The target is a cupin from Microbacterium.

Target sequence: MREYITTPGRGPRLHRHPYAETFVIHHGRALFTVGEEQVVGVGGQILVVPSLVTHRFEVLDGGTYEATHVHASDRFITEWLE

Starting nanobody (VHH), numbered sequentially: QVQLVESGGGLVQPGGSLRLSCVASGFTSSNYIVNWFRQAPGKEREFVAGVVSLGDITYYADSVKGRFTVSRDDAKNTVYLQMNSLKPEDTGVYYCKRRELGSPTGLWGQGTQVTVSS

In silico complex, binder last:
């Protein structure tokens, strides 16, 4: 799924999947919360969240967040924690 | 009342250094994001650098990476921008913006002028 988000602070609530999710970041930056850790992902990086690891992100200032989010499943399955 | 005040701007030679301060007052949250922006005459305001308080994570525009450093002193409610190896292209009014994590709404300071000229 290709994502284009321009508004800082936008992003999904805390959740997890029973499969891995890969974030291929093309442009911009976002603050990812993965488990209890935070990392800023930027264009040119690939972030992998393992199965059942809780996560969210929010877009940061400094340009449009543009990424491809790859779910390692033939269907979307999401457990919301917030 | 909540307030952000930038200071530390001035006139400096190319290759010089300045340290800007962004002093916050009236804020109650320790989970914030502070960004530095700059605006040259006739140009759009552009992102320079930022810090996420949670995890103390800094990030930079490509044009300043390796030359500028963001730091924090929470005891003084201050975020700093250390600017080294300054170039004429760095000239502009520097603003800090503060928002809480998860909120798109933030508060802007009034700005401080930085001029890099021989």
């Amino acid at each position: 799924m290709r994502e284009y988000i321009t508004t800082p602070g936008r992003g999904p609530r805390l959740h997890r999947h029973p499969y891995a999710e890969t974030f291929v970041i093309h442009h911009g930056r976002a603050l990812f919360t993965v488990g209890e850790e935070q990392v800023v992902g930027v264009g040119g990086q690939i972030l992998v969240v393992p199965s059942l690891v809780t996560h969210r992100f929010e877009v940061l200032d400094g340009g449009t967040y543009e990424a491809t989010h790859v779910h390692a499943s033939d269907r979307f399955i999401t457990e919301w924690l917030e | 009342q909540v307030q952000l005040v930038e200071s530390g701007g001035g006139l400096v030679q190319p290759g010089g250094s300045l340290r800007l301060s962004c002093v916050a007052s009236g804020f109650t949250s320790s989970n914030y994001i502070v960004n530095w922006f700059r605006q040259a005459p006739g140009k759009e305001r552009e992102f320079v650098a930022g810090v996420v308080s949670l995890g103390d994570i800094t990030y930079y525009a490509d044009s300043v990476k390796g030359r500028f450093t963001v730091s924090r002193d929470d005891a003084k409610n201050t975020v700093y921008l250390q600017m080294n190896s300054l170039k004429p292209e760095d000239t502009g009014v520097y603003y800090c913006k503060r928002r809480e994590l998860g909120s798109p709404t933030g508060l802007w300071g009034q700005g401080t002028q930085v001029t890099v000229s021989s």

All structures here are computed models, and the binding outcomes drawn from them are predictions rather than measurements.

## Variant 1: Gly55 to Lys

Binder Gly55, in CDR2, has no consistent contact with the target and is replaced by Lys. Predicted affinity increases, and this variant becomes the current lead. Lys55 hydrogen bonds to the backbone of target Glu36, so the gain probably comes from reaching a group that glycine could not.

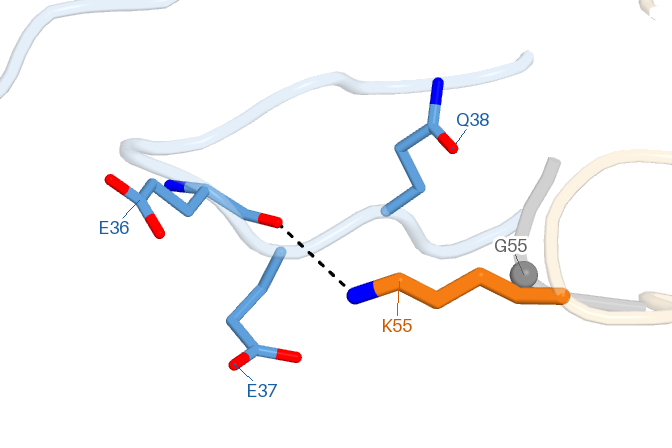
Binder Gly55 to Lys is shown by target Glu36, Glu37 and Gln38, with the old residue gray, the new one orange and the target blue. Dashes in these pictures mark polar contacts in a single prediction; the text follows the consensus of the predictions, so the two can differ.

## Variant 2: Gly102 to Ala

In the binder's CDR3, Gly102 hydrogen bonds through its backbone to target Glu58. With Ala here, predicted binding is essentially unchanged, and Gly stays. The backbone bond survives, as it needs no particular side chain. Added contacts from binder Asn35 to target Asp61 and binder Phe37 to target Gly62 bring no evident benefit.

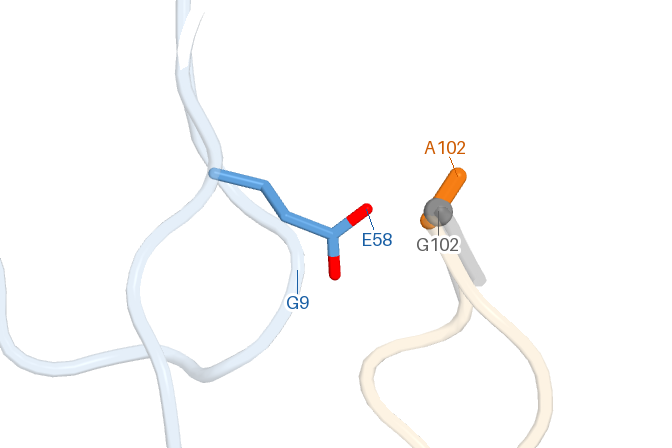
Binder Gly102 to Ala appears beside target Gly9 and Glu58.

## Variant 3: Ile57 to Leu

Binder Ile57, in CDR2, rests against Gln38 and Val40 on a target strand. The Leu variant outperforms the current lead in silico and replaces it. Leu57 also reaches target Val39, while binder Asn35 gains a hydrogen bond to target Asp61. Branching farther from the backbone seems to fit this strand better.

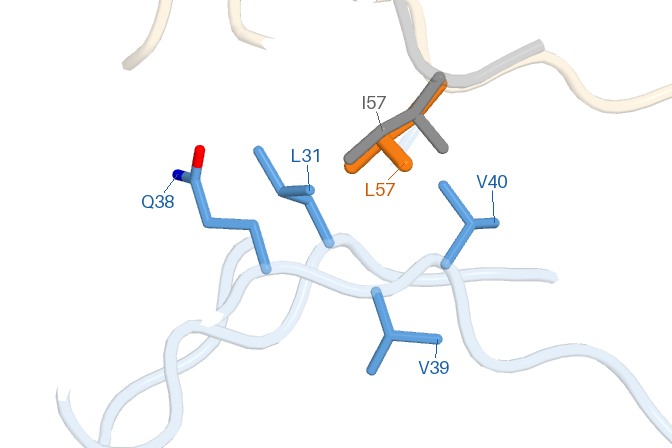
Binder Ile57 to Leu is drawn with target Leu31, Gln38, Val39 and Val40.

## Variant 4: Leu54 to Phe, Arg99 to Tyr

Binder Leu54, in CDR2, touches target Gln38. Binder Arg99, in CDR3, lies against target Pro8 and forms salt bridges with Glu58 and Asp61. Making both aromatic sharply decreases predicted affinity, and neither substitution is kept. The model finds no reliable binding mode. Lost charge pairing is a plausible cause, though the two effects cannot be separated.

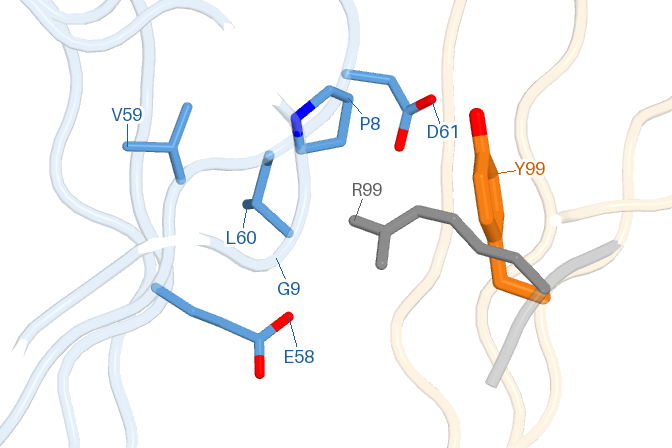
Binder Arg99 to Tyr is overlaid on the earlier pose near target Pro8, Glu58 and Asp61.

## Variant 5: Tyr59 to Glu

Tyr59, in the binder's CDR2, sits against target Arg29, Val40 and Leu60. Predicted binding is far weaker with Glu, so Tyr stays. The binder's placement becomes uncertain. Although Glu could in principle pair with target Arg29, it is probably a poor substitute for a broad ring against nonpolar side chains.

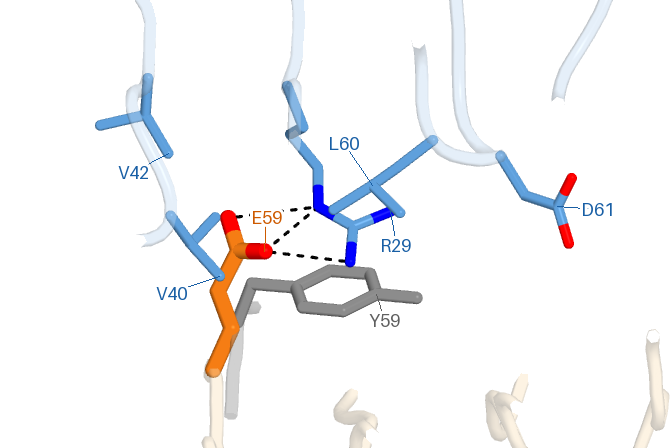
Binder Tyr59 to Glu is shown with target Arg29, Val40 and Leu60.

## Variant 6: Leu54 to Arg, Arg99 to Lys

Arg replaces binder Leu54 beside target Gln38, and Lys replaces binder Arg99 at target Pro8, Glu58 and Asp61. The variant underperforms badly in silico and is dropped. No dependable pose emerges. Positive charge alone may be insufficient at position 99, but Arg54 could also be responsible.

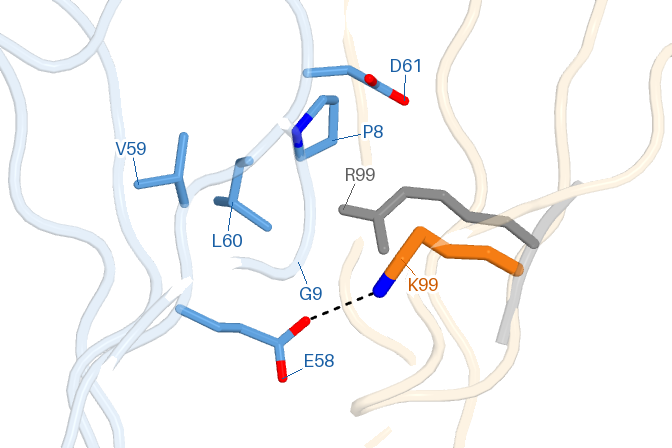
Binder Arg99 to Lys appears near target Pro8, Glu58 and Asp61.

## Variant 7: Lys97 to His, Arg99 to Leu

Binder Lys97 and Arg99, both in CDR3, form salt bridges with target Asp61, and Arg99 also contacts target Glu58 and Pro8. Substituting His and Leu is predicted to destabilize the complex severely, so the current lead stands. The binder cannot be placed with confidence, plausibly because Leu and a mostly neutral His leave the target's acidic patch without countercharges.

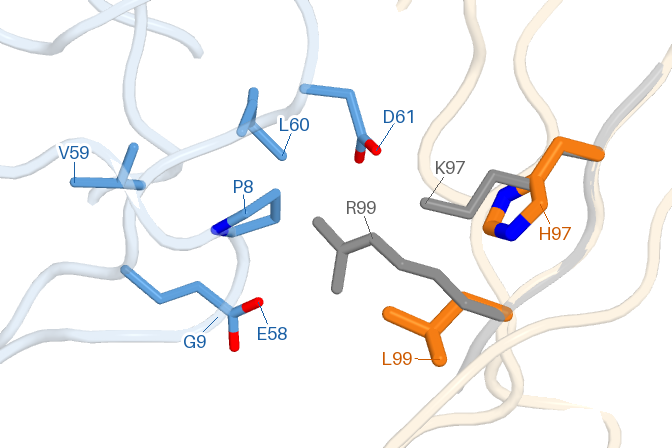
Binder Lys97 to His and Arg99 to Leu are overlaid on the earlier pose near target Glu58 and Asp61.

## Variant 8: Leu57 to Val, Tyr59 to Phe

Binder Leu57 covers target Gln38, Val39 and Val40, while binder Tyr59 meets target Arg29, Val40 and Leu60. Trimming them to Val and Phe weakens predicted binding, and neither is retained. Phe59 keeps the ring's contacts, but Val57 reaches only target Val40, and binder Leu54 loses target Gln38. Reduced strand coverage may explain the loss, although the missing hydroxyl could contribute.

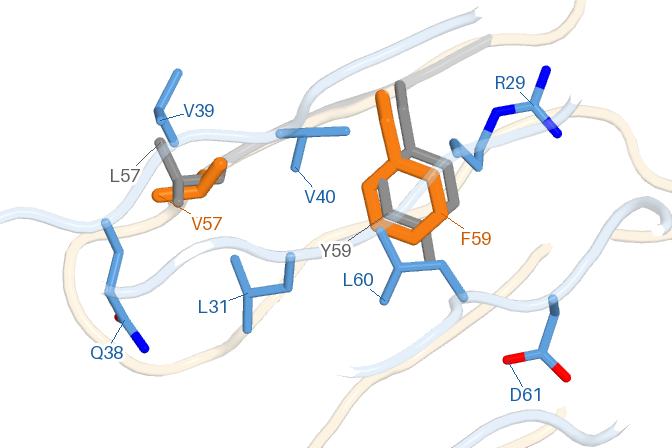
Binder Leu57 to Val and Tyr59 to Phe are drawn with target Arg29, Gln38, Val40 and Leu60.

## Variant 9: Leu57 to Ile, Gly102 to Arg

Binder Leu57, along target Gln38 through Val40, reverts to Ile, and binder Gly102, bonded to target Glu58, becomes Arg. Predicted affinity holds about level, and the current lead remains. Ile57 loses target Val39. Arg102 keeps the backbone bond and forms a salt bridge with target Glu82, but lies against the like-charged target Arg56. Gains and losses may cancel.

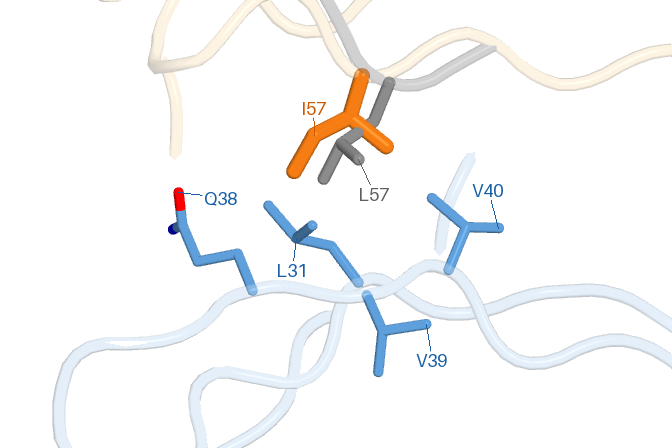
Binder Leu57 to Ile is shown against target Gln38, Val39 and Val40.

## Variant 10: Lys55 to His, Arg99 to Phe

Binder Lys55 bonds to the backbone of target Glu36, and binder Arg99 engages target Pro8, Glu58 and Asp61. With His and Phe in their places, predicted affinity decreases steeply, and both are discarded. The model settles on no trustworthy arrangement. Removing positive charge near acidic target residues is a likely cause, with each position's share unresolved.

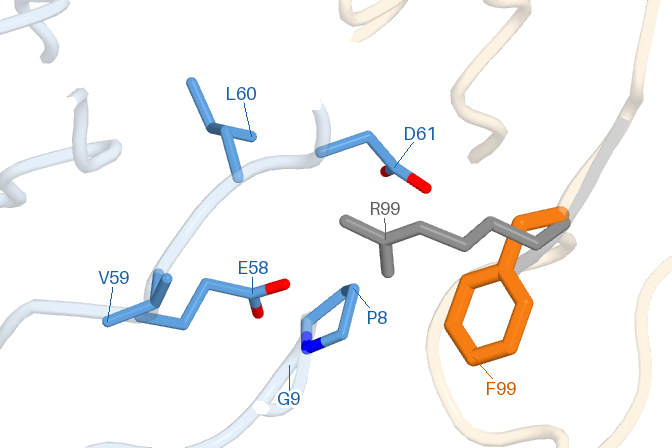
Binder Arg99 to Phe is superimposed on the earlier pose by target Pro8, Glu58 and Asp61.

## Variant 11: Lys55 to Glu, Leu57 to Ile

Glu replaces binder Lys55 at the backbone of target Glu36, and Ile replaces binder Leu57 along target Gln38 through Val40. Predicted binding is much weaker, and the pair is dropped. Glu55 only grazes target Glu36 and Gln38, Ile57 misses target Val39, and binder Pro104 loses target Thr7. Charge reversal near an acidic residue may compound the poorer packing.

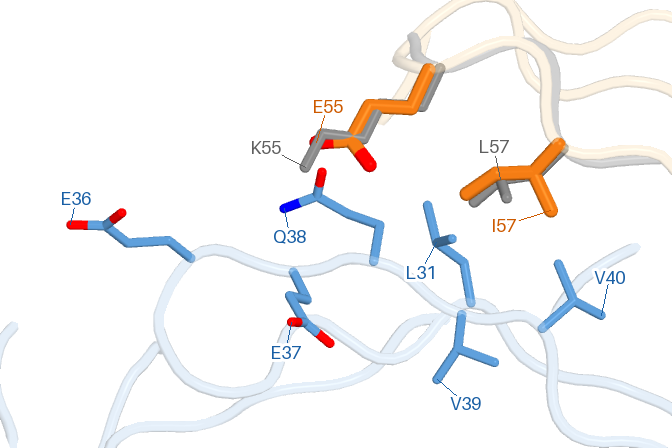
Binder Lys55 to Glu and Leu57 to Ile appear along target Glu36 through Val40.

## Variant 12: Gly102 to Leu

Binder Gly102, whose backbone bonds to target Glu58, becomes Leu. The variant greatly underperforms in silico and is set aside. Leu102 keeps that bond and touches target Arg56 and Glu58, but binder Asn35 loses its hydrogen bond to target Asp61, and framework Phe47 leaves target Arg29. Since Arg appeared tolerable here, the trouble may be branched, nonpolar bulk among charged residues.

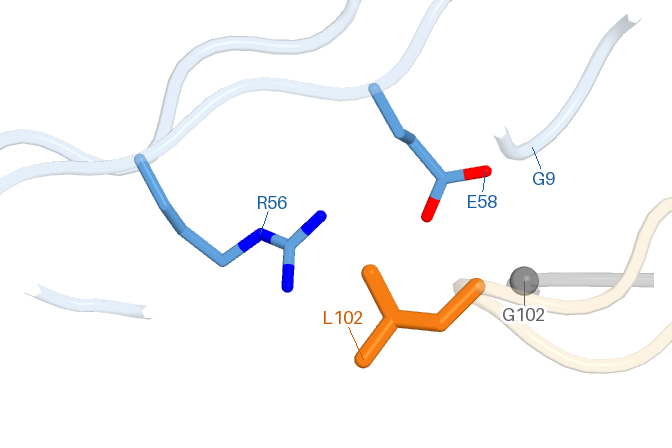
Binder Gly102 to Leu is drawn beside target Gly9, Arg56 and Glu58.

## Variant 13: Tyr59 to Leu

Leu replaces the binder's Tyr59, which spans target Arg29, Val40 and Leu60. Predicted affinity decreases greatly, so Tyr is retained. The new side chain still meets target Arg29 and Val40 but misses Leu60, suggesting that this patch needs a ring's reach and flat face as well as hydrophobicity.

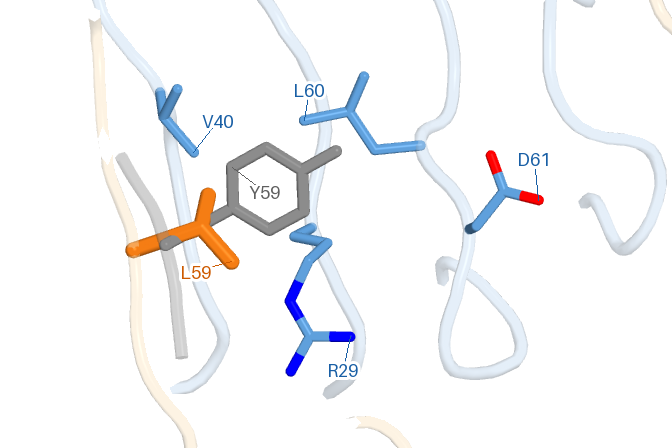
Binder Tyr59 to Leu appears with target Arg29, Val40 and Leu60.

## Variant 14: Leu54 to Tyr

Binder Leu54 leans on target Gln38. Tyr here is predicted to destabilize the complex and is not adopted. Yet Tyr54 keeps that contact and hydrogen bonds to target Glu37, while binder Leu101 gains target Leu31. These contacts do not explain the loss.

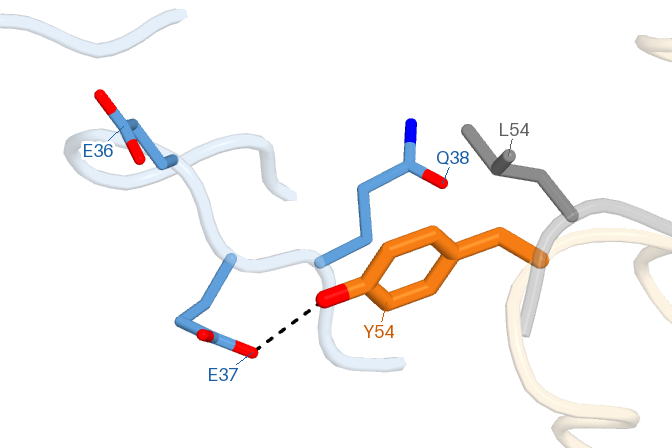
Binder Leu54 to Tyr is shown by target Glu36, Glu37 and Gln38.

## Variant 15: Ile33 to Glu, Leu54 to Pro

Binder Ile33, in CDR1, only brushes target Glu58 and Leu60, while binder Leu54 touches target Gln38. With Glu and Pro respectively, predicted binding is stronger, and this becomes the current lead.

Glu33 lies against target Leu60 and Asp61 and hydrogen bonds to the Asp61 backbone despite their like charges. Pro54 makes no lasting contact. Binder Asn35 shifts its hydrogen bond to that same backbone, and binder Phe37 and Val52 gain target Gly62 and Leu60 respectively. Binder Arg99 loses its salt bridge to target Asp61. A closer fit around this target loop may outweigh the electrostatic cost, but neither substitution can be credited alone.

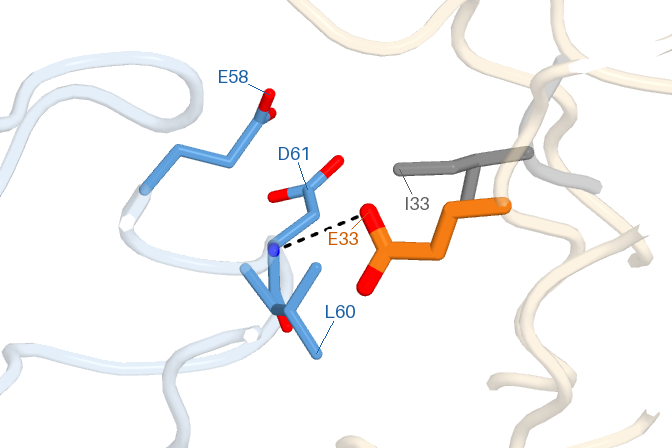
Binder Ile33 to Glu is drawn with target Glu58, Leu60 and Asp61.

## Variant 16: Val52 to Phe

Binder Val52, in CDR2, nestles against target Leu31 and Leu60. Phe makes predicted binding far weaker, so Val stays. The ring adds target Val40, but binder Leu57 loses target Val39, binder Tyr59 loses target Leu60, and binder Asn35 loses its bond to target Asp61. The extra bulk probably displaces its neighbors.

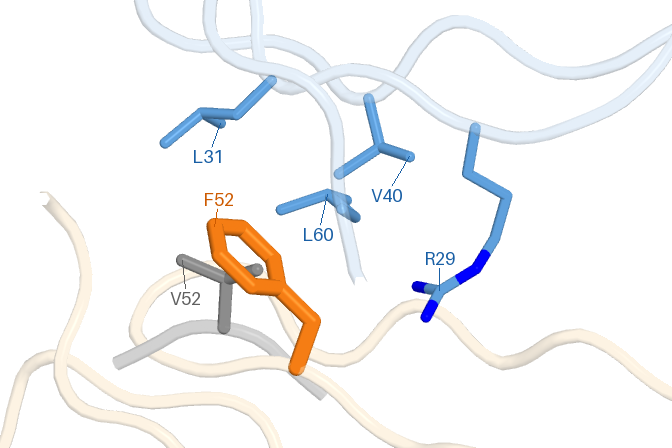
Binder Val52 to Phe appears among target Arg29, Leu31, Val40 and Leu60.

## Variant 17: Arg99 to Phe

Binder Arg99 now touches target Pro8 and forms a salt bridge with target Glu58. The Phe variant underperforms heavily in silico and is not kept. No credible pose is found. This lone substitution shows that losing Arg99 can account for a large drop by itself, probably because the ring cannot pair with the target's carboxylate.

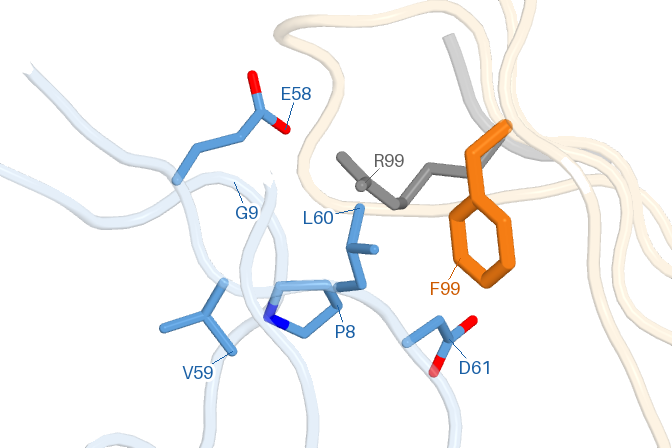
Binder Arg99 to Phe is laid onto the earlier pose near target Pro8, Glu58 and Asp61.

## Final design and what the target favors

The best design is variant 15, which carries Ile33 to Glu, Leu54 to Pro, Gly55 to Lys and Ile57 to Leu. Its predicted binding is far stronger than the starting nanobody's, and its interface is modeled with confidence.

Final sequence: QVQLVESGGGLVQPGGSLRLSCVASGFTSSNYEVNWFRQAPGKEREFVAGVVSPKDLTYYADSVKGRFTVSRDDAKNTVYLQMNSLKPEDTGVYYCKRRELGSPTGLWGQGTQVTVSS

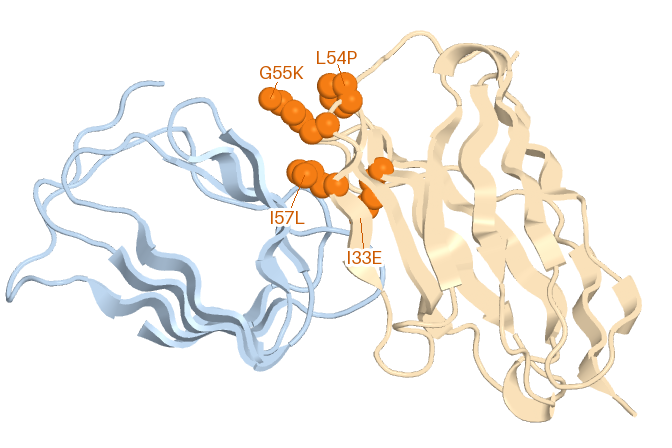
The final complex shows the target in pale blue, the binder in pale orange and the substituted side chains as orange spheres.

The predictions favor basic CDR3 residues facing the target's acidic patch: binder Arg99 at target Glu58 and, though never tested alone, binder Lys97 at target Asp61. In CDR2, they favor a compact Val52 against target Leu31 and Leu60, Leu57 along target Gln38 through Val40, and an aromatic Tyr59 across target Arg29, Val40 and Leu60.

Binder Glu33, favored together with Pro54, joins Asn35 and framework Phe37 and Phe47 around the target loop from Leu60 through Gly62. Lys is preferred at binder position 55, although its hydrogen bond is not among the final contacts.

On the binder, the predictions argue against replacing Arg99, removing the ring at 59, or placing Phe at 52, Tyr at 54 or Leu at 102. Evidence from paired substitutions also casts doubt on Glu at 55 and Val at 57.